The target is a bacterial protein annotated as containing a putative restriction endonuclease domain, and the sequence here may be just one domain of it. Its site consists of one helix and the loops around it, which a 65-residue minibinder meets mainly with its first and third helices.

Target sequence: MSTVVSPRATLDDLMQVDGKAELINGRIVRIMPSGFLPGRVARRITRSLEDFVASGGHGEPIADNVGYAFDPPLPSGRQTLSPDSSFYTGPLPTNLMRFIDGCPVFAVEVRSEHDYGPKPDLEYAEKRADYFAAGTLVVWDVDPVAETVTVYTTTAPTTPTVFHRGDTADAEPAVTGWCLSVDAIFA

Starting binder sequence: SKMSEEEFEEKLSEIIKRNIKFFDQNFIKSEEYKNASLEEKIKYYEQFLETLAFYISILIAKAKQ

Here is the predicted structure of the unmutated complex.
């Protein structure tokens, strides 16, 4: 026992896990399912991205539970990301049954009930740093309680723009020509 | 409860090591970097320093909670 080093989990190991999980520093980290409101919000954003592509936009709208894999690990030690909604413009994986190798241009994280306060804020900030380190251009932090969309960009990652009910948010330059009414997200 | 001194030092070491490895593999070894002017290379190092500082600032904030 004292001479045995526990094996690090692999992407193949993660693919065998039942439920949402991520691979961080060789460990499988289980993630709780979303509540109804965060789930509805994520679905509406994904639907808008789907409509954008259906009307001539280029890229792949990505729903919740699709994974992005990274080798080497991202600077936090994270080896996979699974945004609540995203937009991907890179090459599709050779095996379409597996995770995307790379990062989305646009990622959306929707806060759940227990994601409020200083500690969750720091975890979200770290995840945004990982998205930007991986090459993501725009990240949305979506707050269903405050009904806000906070937009971070790779060129100004600490100076976000906050959009409220009555505003129209966008993901420029990640999803060029796409925008979404904040009212439509939270109606 | 606060992070122990041992945990902080271990996490700081890992952050530095991972950032260096990521920068080496994705920027220093890239053709864009190899063909870049000194001025462009300096901008890559400036971005690397900003990224590293940000991750360290997050760790510090976590340790203070």
């Amino acid at each position: 026992m004292s001479t045995v080093v526990s094996p690090r989990a692999t992407l193949d190991d993660l693919m065998q896990v039942d439920g949402k999980a991520e691979l961080i520093n060789g460990r499988i980290v289980r993630i709780m399912p979303s509540g109804f409101l965060p789930g509805r919000v994520a679905r509406r954003i994904t639907r808008s991205l789907e409509d954008f592509v259906a009307s001539g936009g280029h890229g792949e709208p990505i729903a919740d539970n699709v994974g992005y894999a990274f080798d080497p690990p991202l600077p936090s030690g994270r080896q996979t990301l699974s945004p609540d909604s995203s937009f991907y413009t890179g090459p599709l994986p050779t095996n379409l049954m597996r995770f995307i190798d790379g990062c989305p241009v646009f990622a959306v994280e929707v806060r759940s009930e227990h994601d409020y306060g200083p500690k969750p804020d720091l975890e979200y900030a770290e995840k945004r740093a990982d998205y930007f380190a991986a090459g993501t251009l725009v990240v949305w932090d979506v707050d269903p309680v405050a009904e806000t969309v906070t937009v971070y960009t790779t060129t100004a990652p600490t100076t976000p723009t906050v959009f409220h009910r009555g505003d129209t948010a966008d993901a420029e330059p990640a999803v060029t020509g796409w925008c979404l009414s904040v009212d439509a997200i939270f109606a | 409860s606060k992070m122990s001194e041992e945990e902080f030092e271990e996490k700081l070491s890992e952050i530095i090591k991972r950032n260096i490895k990521f920068f080496d593999q994705n920027f220093i070894k890239s053709e864009e970097y190899k063909n870049a002017s000194l001025e462009e290379k300096i901008k890559y190092y400036e971005q690397f320093l900003e990224t590293l500082a940000f991750y360290i600032s997050i760790l510090i904030a976590k340790a203070k909670q």

The target helix runs from Pro118 to Ala134 and mixes small nonpolar side chains with charged ones. On one side lies a proline-rich loop, Phe70 to Gly77, with Asn25 nearby, and on the other a loop from Thr154 to Thr158. All structures and binding outcomes here are predicted, and none is measured. Each design is made from the current lead, initially the starting binder, and compared with it.

## Design 1: position 65

With valine in place of Gln65, predicted binding is about the same. At the binder's C-terminus, glutamine rests against target Pro118 and Lys119 and hydrogen-bonds to the Pro118 backbone. Valine gives up that bond, keeps both neighbours and adds target Leu122. The added nonpolar contact may offset the lost bond. The starting binder remains the lead.

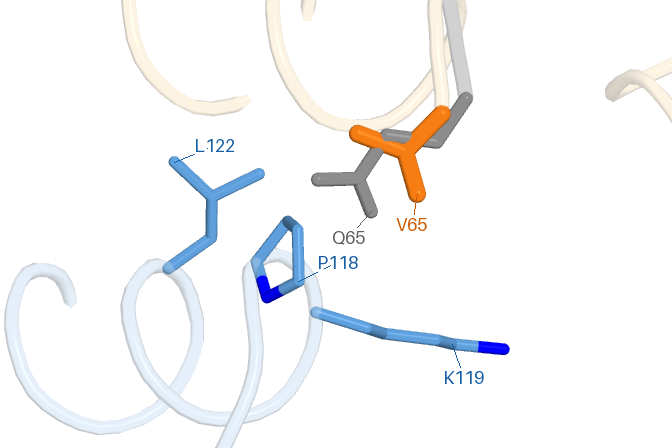
Valine in place of binder Gln65, with the old side chain gray, the new one orange, and target Pro118, Lys119 and Leu122 blue. Only one of the repeated predictions is pictured each time, with dashes for its possible hydrogen bonds; a bond that most other predictions lack is treated as absent in the text.

## Design 2: positions 22 and 55

Isoleucine in place of Phe22 and valine in place of Tyr55 render the binder less sticky toward the target in the prediction. In the lead, Phe22 on the first helix touches target Leu74, Pro75 and Ala133. Tyr55 on the third lies against target Pro75, Ser76 and Ala129 and hydrogen-bonds to Ala129 and Asp130. The variant cannot be placed reliably on the target, so its contacts are unknown. Removing two aromatic rings may leave the interface underfilled, but neither change can be blamed alone. Both are dropped.

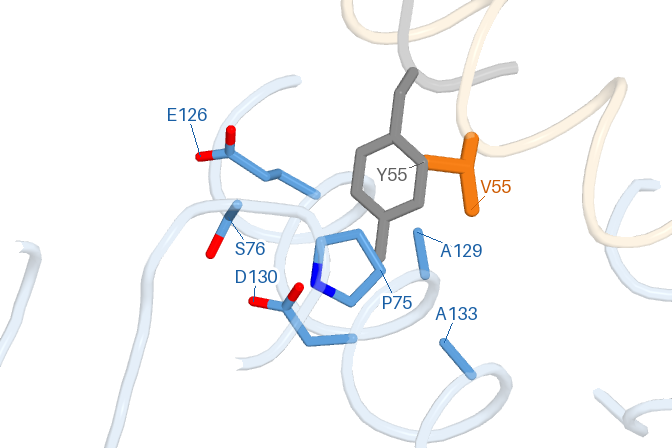
Valine in place of binder Tyr55, with target Pro75, Ser76, Ala129 and Asp130 among the residues drawn.

## Design 3: positions 26 and 65

With threonine in place of Asn26 and leucine in place of Gln65, the binder is predicted to hold the target far more tightly. On the first helix, Thr26 settles against target Pro72, which asparagine only grazes. Leu65 trades glutamine's hydrogen bond for contact with target Leu122, while still touching Pro118 and Lys119. Valine reaches those same residues without benefit, so the gain may come from a better fit of leucine, from Thr26, or from both. This design becomes the current lead.

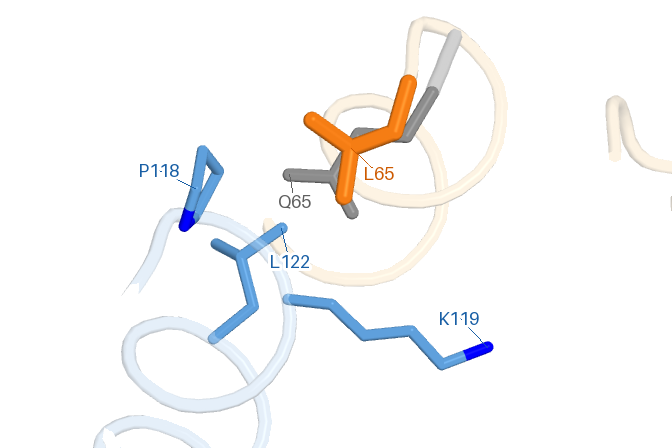
Leucine in place of binder Gln65, beside target Pro118, Lys119 and Leu122.

## Design 4: position 65

Arginine in place of Leu65 makes for a far worse predicted binder. Arginine still touches target Pro118 and Leu122 but loses Lys119, while binder Tyr55 gains packing against target Asp130. A positive charge plausibly sits poorly beside that lysine, and arginine may cover the nonpolar patch less well than leucine. Leu65 stays.

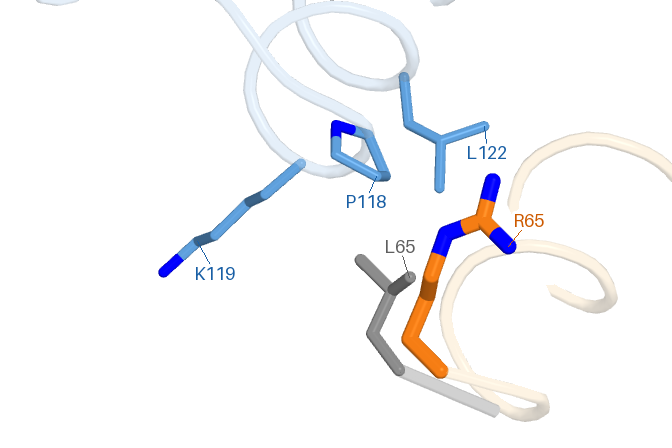
Arginine in place of binder Leu65, beside target Pro118, Lys119 and Leu122.

## Design 5: position 18

Methionine in place of Arg18 is roughly neutral for predicted binding. From the first helix, arginine hydrogen-bonds to target Asn25 and lies along Pro75, Ser76 and Gly77. Methionine keeps only Pro75, and binder Tyr55 again picks up packing with target Asp130. Arginine's extra contacts seem to add little, perhaps because water competes for its polar groups. The lead keeps Arg18.

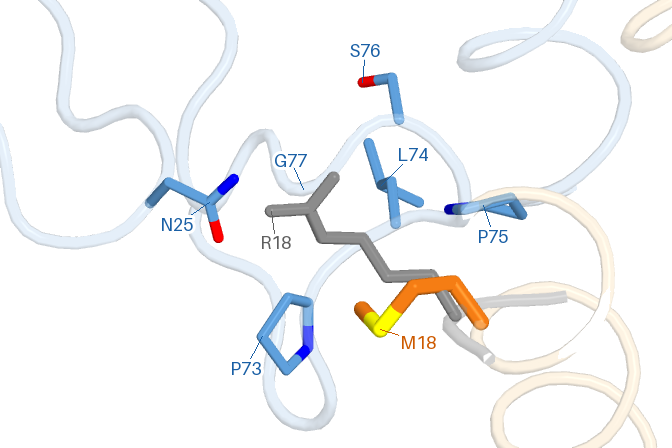
Methionine in place of binder Arg18, with target Asn25 and the loop from Pro73 to Gly77.

## Design 6: position 58

With tyrosine in place of Ile58, the target is expected to be bound far worse than by the current lead. Both side chains sit on the third helix against target Ala125 and Glu126, so the contacts alone do not explain the drop. One possibility is that the long ring fits badly where the helices approach closely. Ile58 is retained.

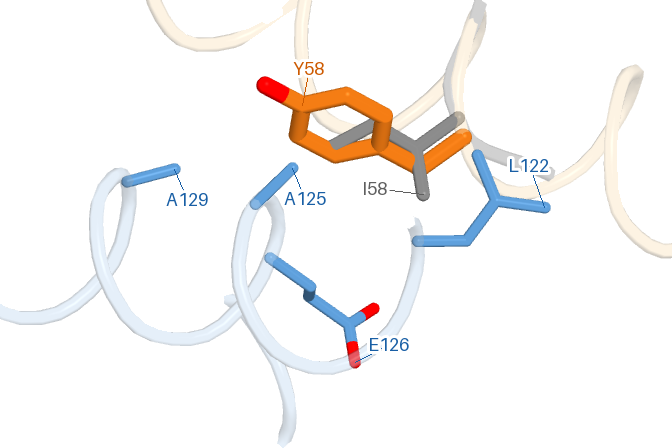
Tyrosine in place of binder Ile58, with target Leu122, Ala125, Glu126 and Ala129.

## Design 7: position 19

Predicted binding is stronger with serine in place of Asn19. Either residue touches target Pro75 from the first helix, and the differences appear elsewhere. Binder Lys21 gains contact with target Pro72 as binder Thr26 loses it. Binder Phe22 moves from target Ala133 to Ala134, and binder Thr51 meets Ala133. The smaller serine may let the helix settle differently against the loop. Ser19 is carried forward in the new lead.

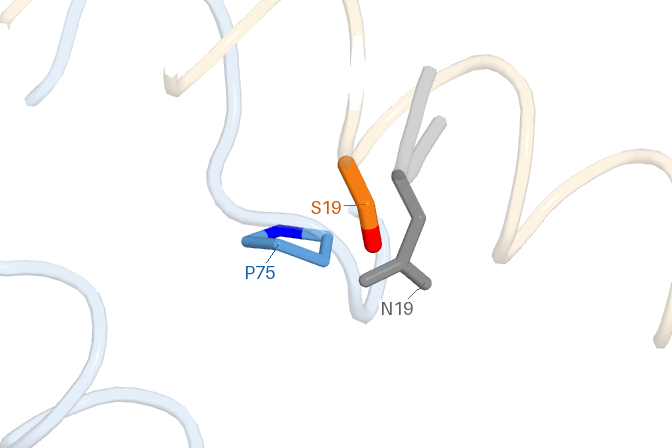
Serine in place of binder Asn19, next to target Pro75.

## Design 8: position 50

Isoleucine in place of Glu50 makes the modelled binder stickier toward the target. Glutamate, on the third helix, has no consistent partner, whereas isoleucine lies against target Thr155 and Pro157. Nearby, binder Gln47 now touches target Thr154 and hydrogen-bonds to its side chain and backbone. Some packing is lost: binder Arg18 and Tyr55 with target Ser76, and binder Leu65 with target Pro118. A branched nonpolar side chain probably suits the proline ring and threonine methyl group, helping to anchor this second loop. The design takes over as the lead.

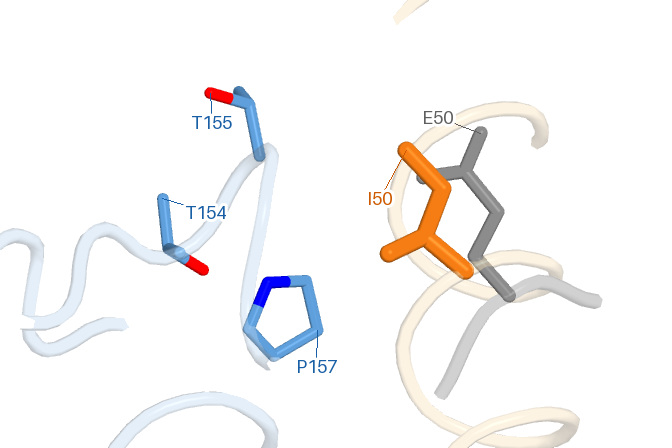
Isoleucine in place of binder Glu50, with target Thr154, Thr155 and Pro157.

## Design 9: position 51

With tyrosine in place of Thr51, the binder is predicted to hold the target more loosely. Threonine touches target Ala133 from the third helix. Tyrosine keeps that contact, adds target Phe132, and hydrogen-bonds to the Phe132 backbone and to Thr154. Binder Leu65 also regains target Pro118. However, binder Gln47 loses its packing and side-chain bond with Thr154, and binder Phe54 loses target Arg128. The ring appears to win its contacts at its neighbours' expense. Thr51 stays.

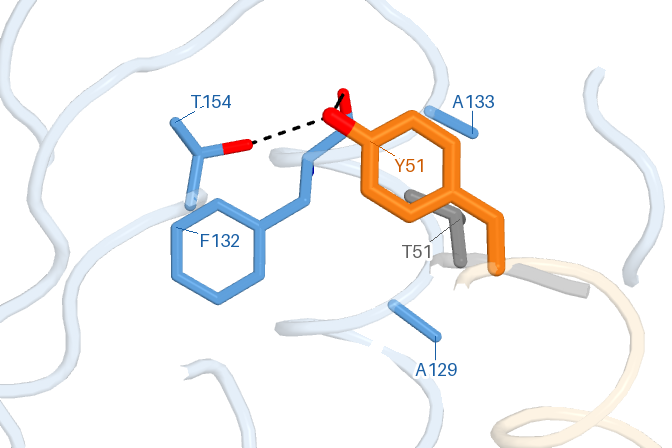
Tyrosine in place of binder Thr51, with target Ala129, Phe132, Ala133 and Thr154.

## Design 10: positions 18 and 54

Proline in place of Arg18 and serine in place of Phe54 make for a far worse binder in the prediction. On the third helix, Phe54 spans target Ala125, Arg128, Ala129, Pro157 and Thr158, whereas serine only brushes Ala129 and Pro157. Pro18 keeps target Pro75 but none of arginine's hydrogen bonds. Binder Thr26 replaces Lys21 against target Pro72, and binder Phe22 loses target Phe70 and Ala134. Removing the ring probably leaves a gap, and proline may distort the first helix, but their effects cannot be separated. Neither is kept.

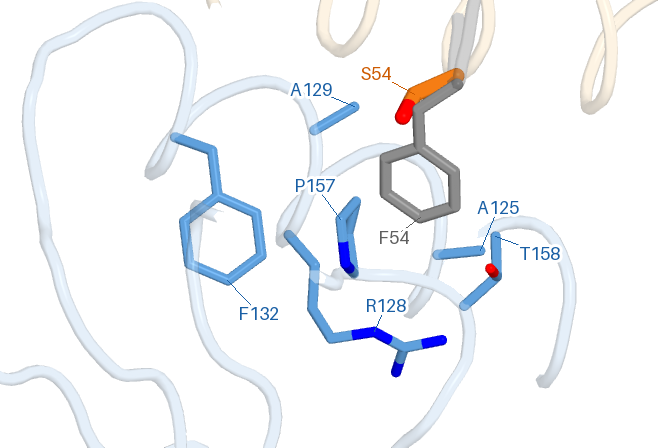
Serine in place of binder Phe54, with target Ala125, Arg128, Ala129, Phe132, Pro157 and Thr158.

## Design 11: positions 26 and 27

Methionine in place of Thr26 together with lysine in place of Phe27 is unfavorable for predicted binding. Both first-helix positions are peripheral. Thr26 grazes target Pro72, and methionine instead grazes Ala134. Phe27 skims target Ala133, Ala134 and Gly135, while lysine finds no lasting partner. Binder Leu65 regains target Pro118. These small shifts explain little, although Phe27 might help support the binder's own fold. The lead is unchanged.

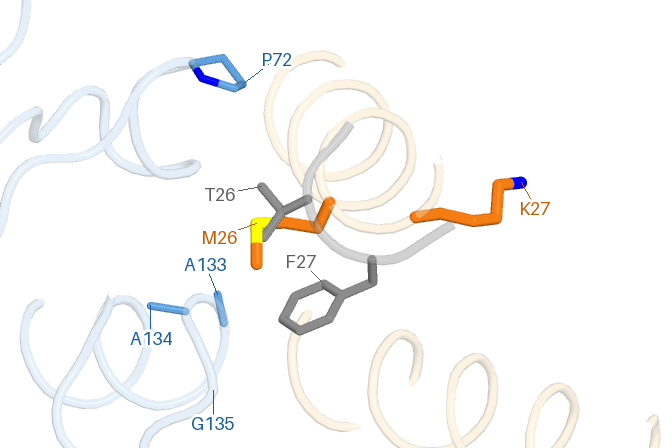
Methionine in place of binder Thr26 and lysine in place of binder Phe27, with target Pro72, Ala133, Ala134 and Gly135.

## Design 12: position 15

With arginine in place of Ile15, the target is expected to be bound much less well than by the current lead. Isoleucine, on the first helix, makes only glancing contact with target Pro75 and Ser76. The variant yields no dependable model of the complex, so the cause is uncertain. A long charged side chain may disturb the binder's packing or its approach to the loop. Ile15 remains.

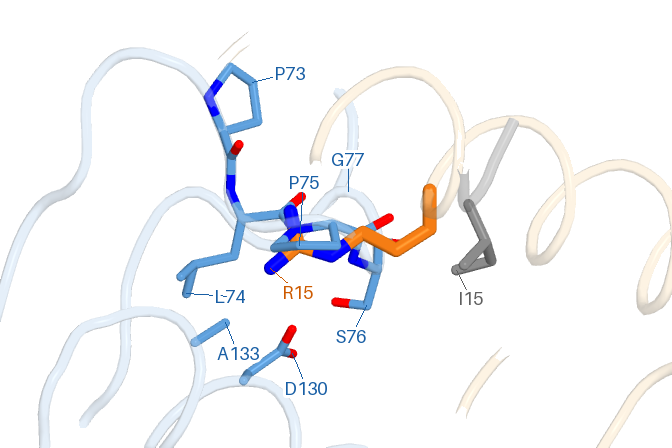
Arginine in place of binder Ile15, laid onto the earlier design's pose, with target Pro73 to Gly77, Asp130 and Ala133.

## Design 13: position 55

Computed binding is about the same with methionine in place of Tyr55. Tyrosine's hydrogen bonds to target Ala129 and Asp130 disappear, as does its contact with Ala133. Methionine still lies against target Pro75, Ala129 and Asp130, and adds Glu126. Binder Phe22 loses target Pro73 and Pro75, while binder Arg18 gains target Leu74 and a bond to the Pro75 backbone, and binder Phe27 meets target Ala134. Filling this space may matter more than tyrosine's hydrogen bonds. The lead retains Tyr55.

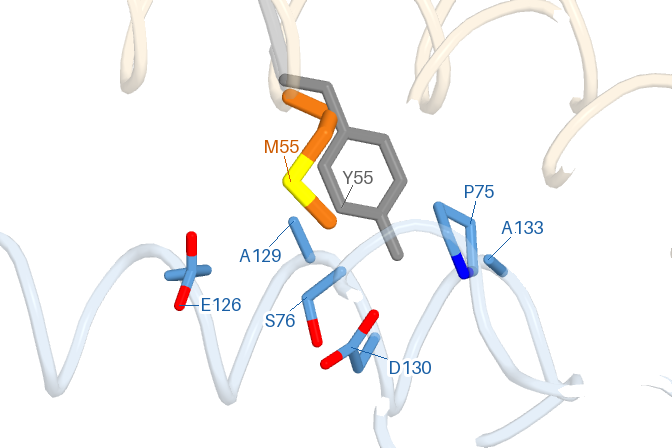
Methionine in place of binder Tyr55, with target Pro75, Ser76, Glu126, Ala129, Asp130 and Ala133.

## Design 14: position 50

Tryptophan in place of Ile50 leaves the modelled binder far less sticky toward the target. Isoleucine's contacts with target Thr155 and Pro157 vanish, and tryptophan forms no stable replacement. Binder Gln47 loses its packing and backbone bond with target Thr154, and binder Arg18 swaps a hydrogen bond for packing at target Ser76. Being nonpolar is apparently not enough here, and the indole is probably too large to seat against the loop. Ile50 stays.

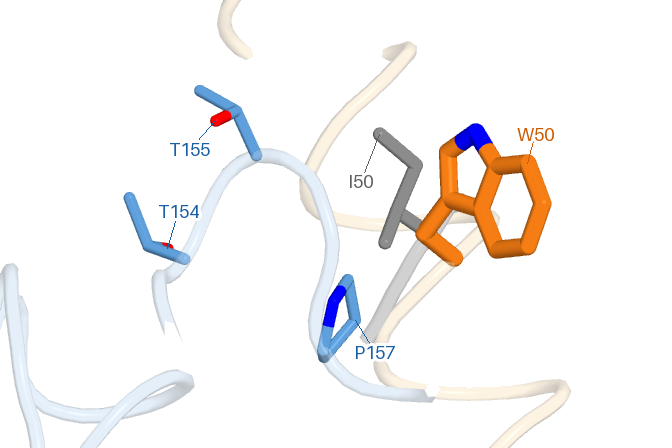
Tryptophan in place of binder Ile50, with target Thr154, Thr155 and Pro157.

## Design 15: positions 18 and 62

With histidine in place of Arg18 and valine in place of Lys62, the binder is predicted to hold the target far more loosely. Histidine keeps the bond to target Asn25 and contact with Pro75 and Gly77, adding Pro73 but losing the Ser76 backbone bond. On the third helix, valine keeps target Leu122 but loses lysine's salt bridges to Glu123 and Glu126. Among other shifts, binder Ser19 loses target Pro75, and binder Phe22 loses target Phe70 and Pro72. Since position 18 tolerates methionine, the missing salt bridges are the likelier cause, though no design isolates them. Both changes are dropped.

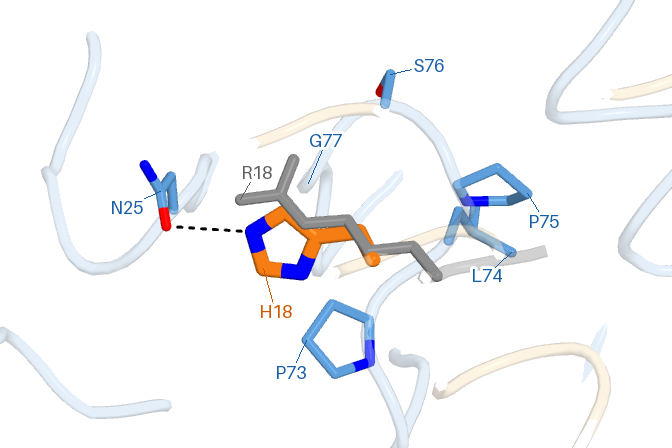
Histidine in place of binder Arg18, with target Asn25 and the loop from Pro73 to Gly77.

## Design 16: position 22

Valine in place of Phe22 is about neutral for predicted binding. The ring touches target Phe70, Pro72 through Pro75, and Ala134, while valine reaches only Leu74 and Pro75. Binder Phe27 and Thr51 gain target Gly135 and Phe132 respectively, and binder Arg18 loses its bond to target Ser76. The new contacts may compensate, or covering Leu74 and Pro75 may suffice. The lead keeps Phe22.

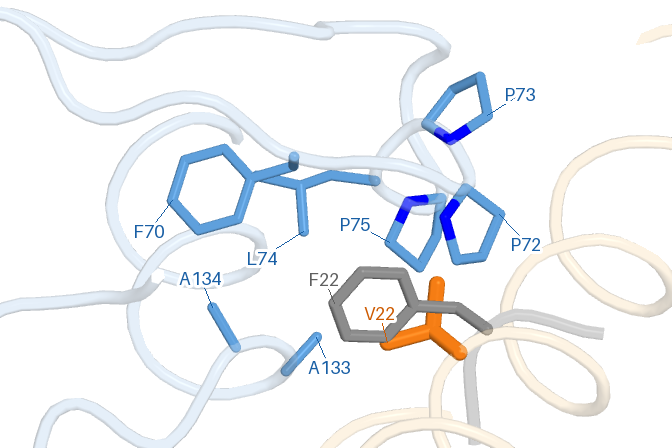
Valine in place of binder Phe22, with target Phe70, Pro72 to Pro75, Ala133 and Ala134.

## The overall lead and what the target wants

Design 8 is the best of the series and is predicted to bind far better than the starting binder, with a confidently modelled interface. It carries serine in place of Asn19, threonine in place of Asn26, isoleucine in place of Glu50 and leucine in place of Gln65.

Final binder sequence: SKMSEEEFEEKLSEIIKRSIKFFDQTFIKSEEYKNASLEEKIKYYEQFLITLAFYISILIAKAKL

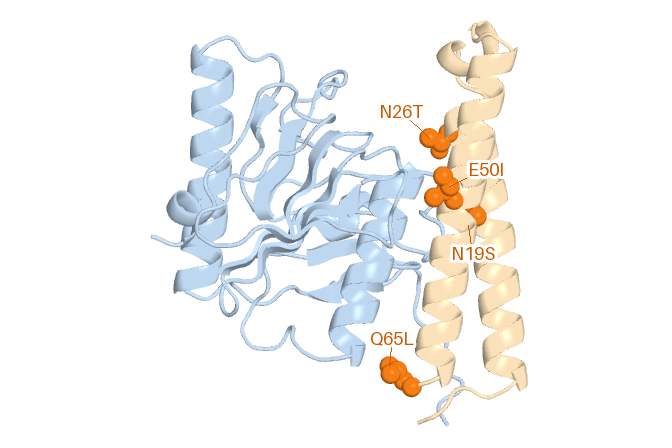
The whole final complex, with the target pale blue, the binder pale orange and the side chains that differ from the start as orange spheres.

The predictions favor a third helix with side chains closely sized to the target's surface. The clearest preferences are binder Ile50 against target Thr155 and Pro157, a small Thr51 against target Ala133, and Ile58 against target Ala125 and Glu126. Just beyond that helix, leucine at position 65 is favored over arginine beside target Lys119 and Leu122. Binder position 55 accepts tyrosine or methionine, suggesting a need for bulk. The binder's aromatic Phe54 and its positively charged Lys62, which faces target Glu123 and Glu126, look worth keeping, although that evidence comes from paired changes.

On the binder's first helix, the predictions favor a small serine at position 19 against target Pro75, and allow arginine or methionine at 18 and phenylalanine or valine at 22. Thr26 and Phe27 are supported only by paired changes. The predictions argue against arginine at binder positions 15 and 65, against shrinking 22 and 55 together, and against large aromatic side chains at 50, 51 and 58, even where the ring adds contacts of its own.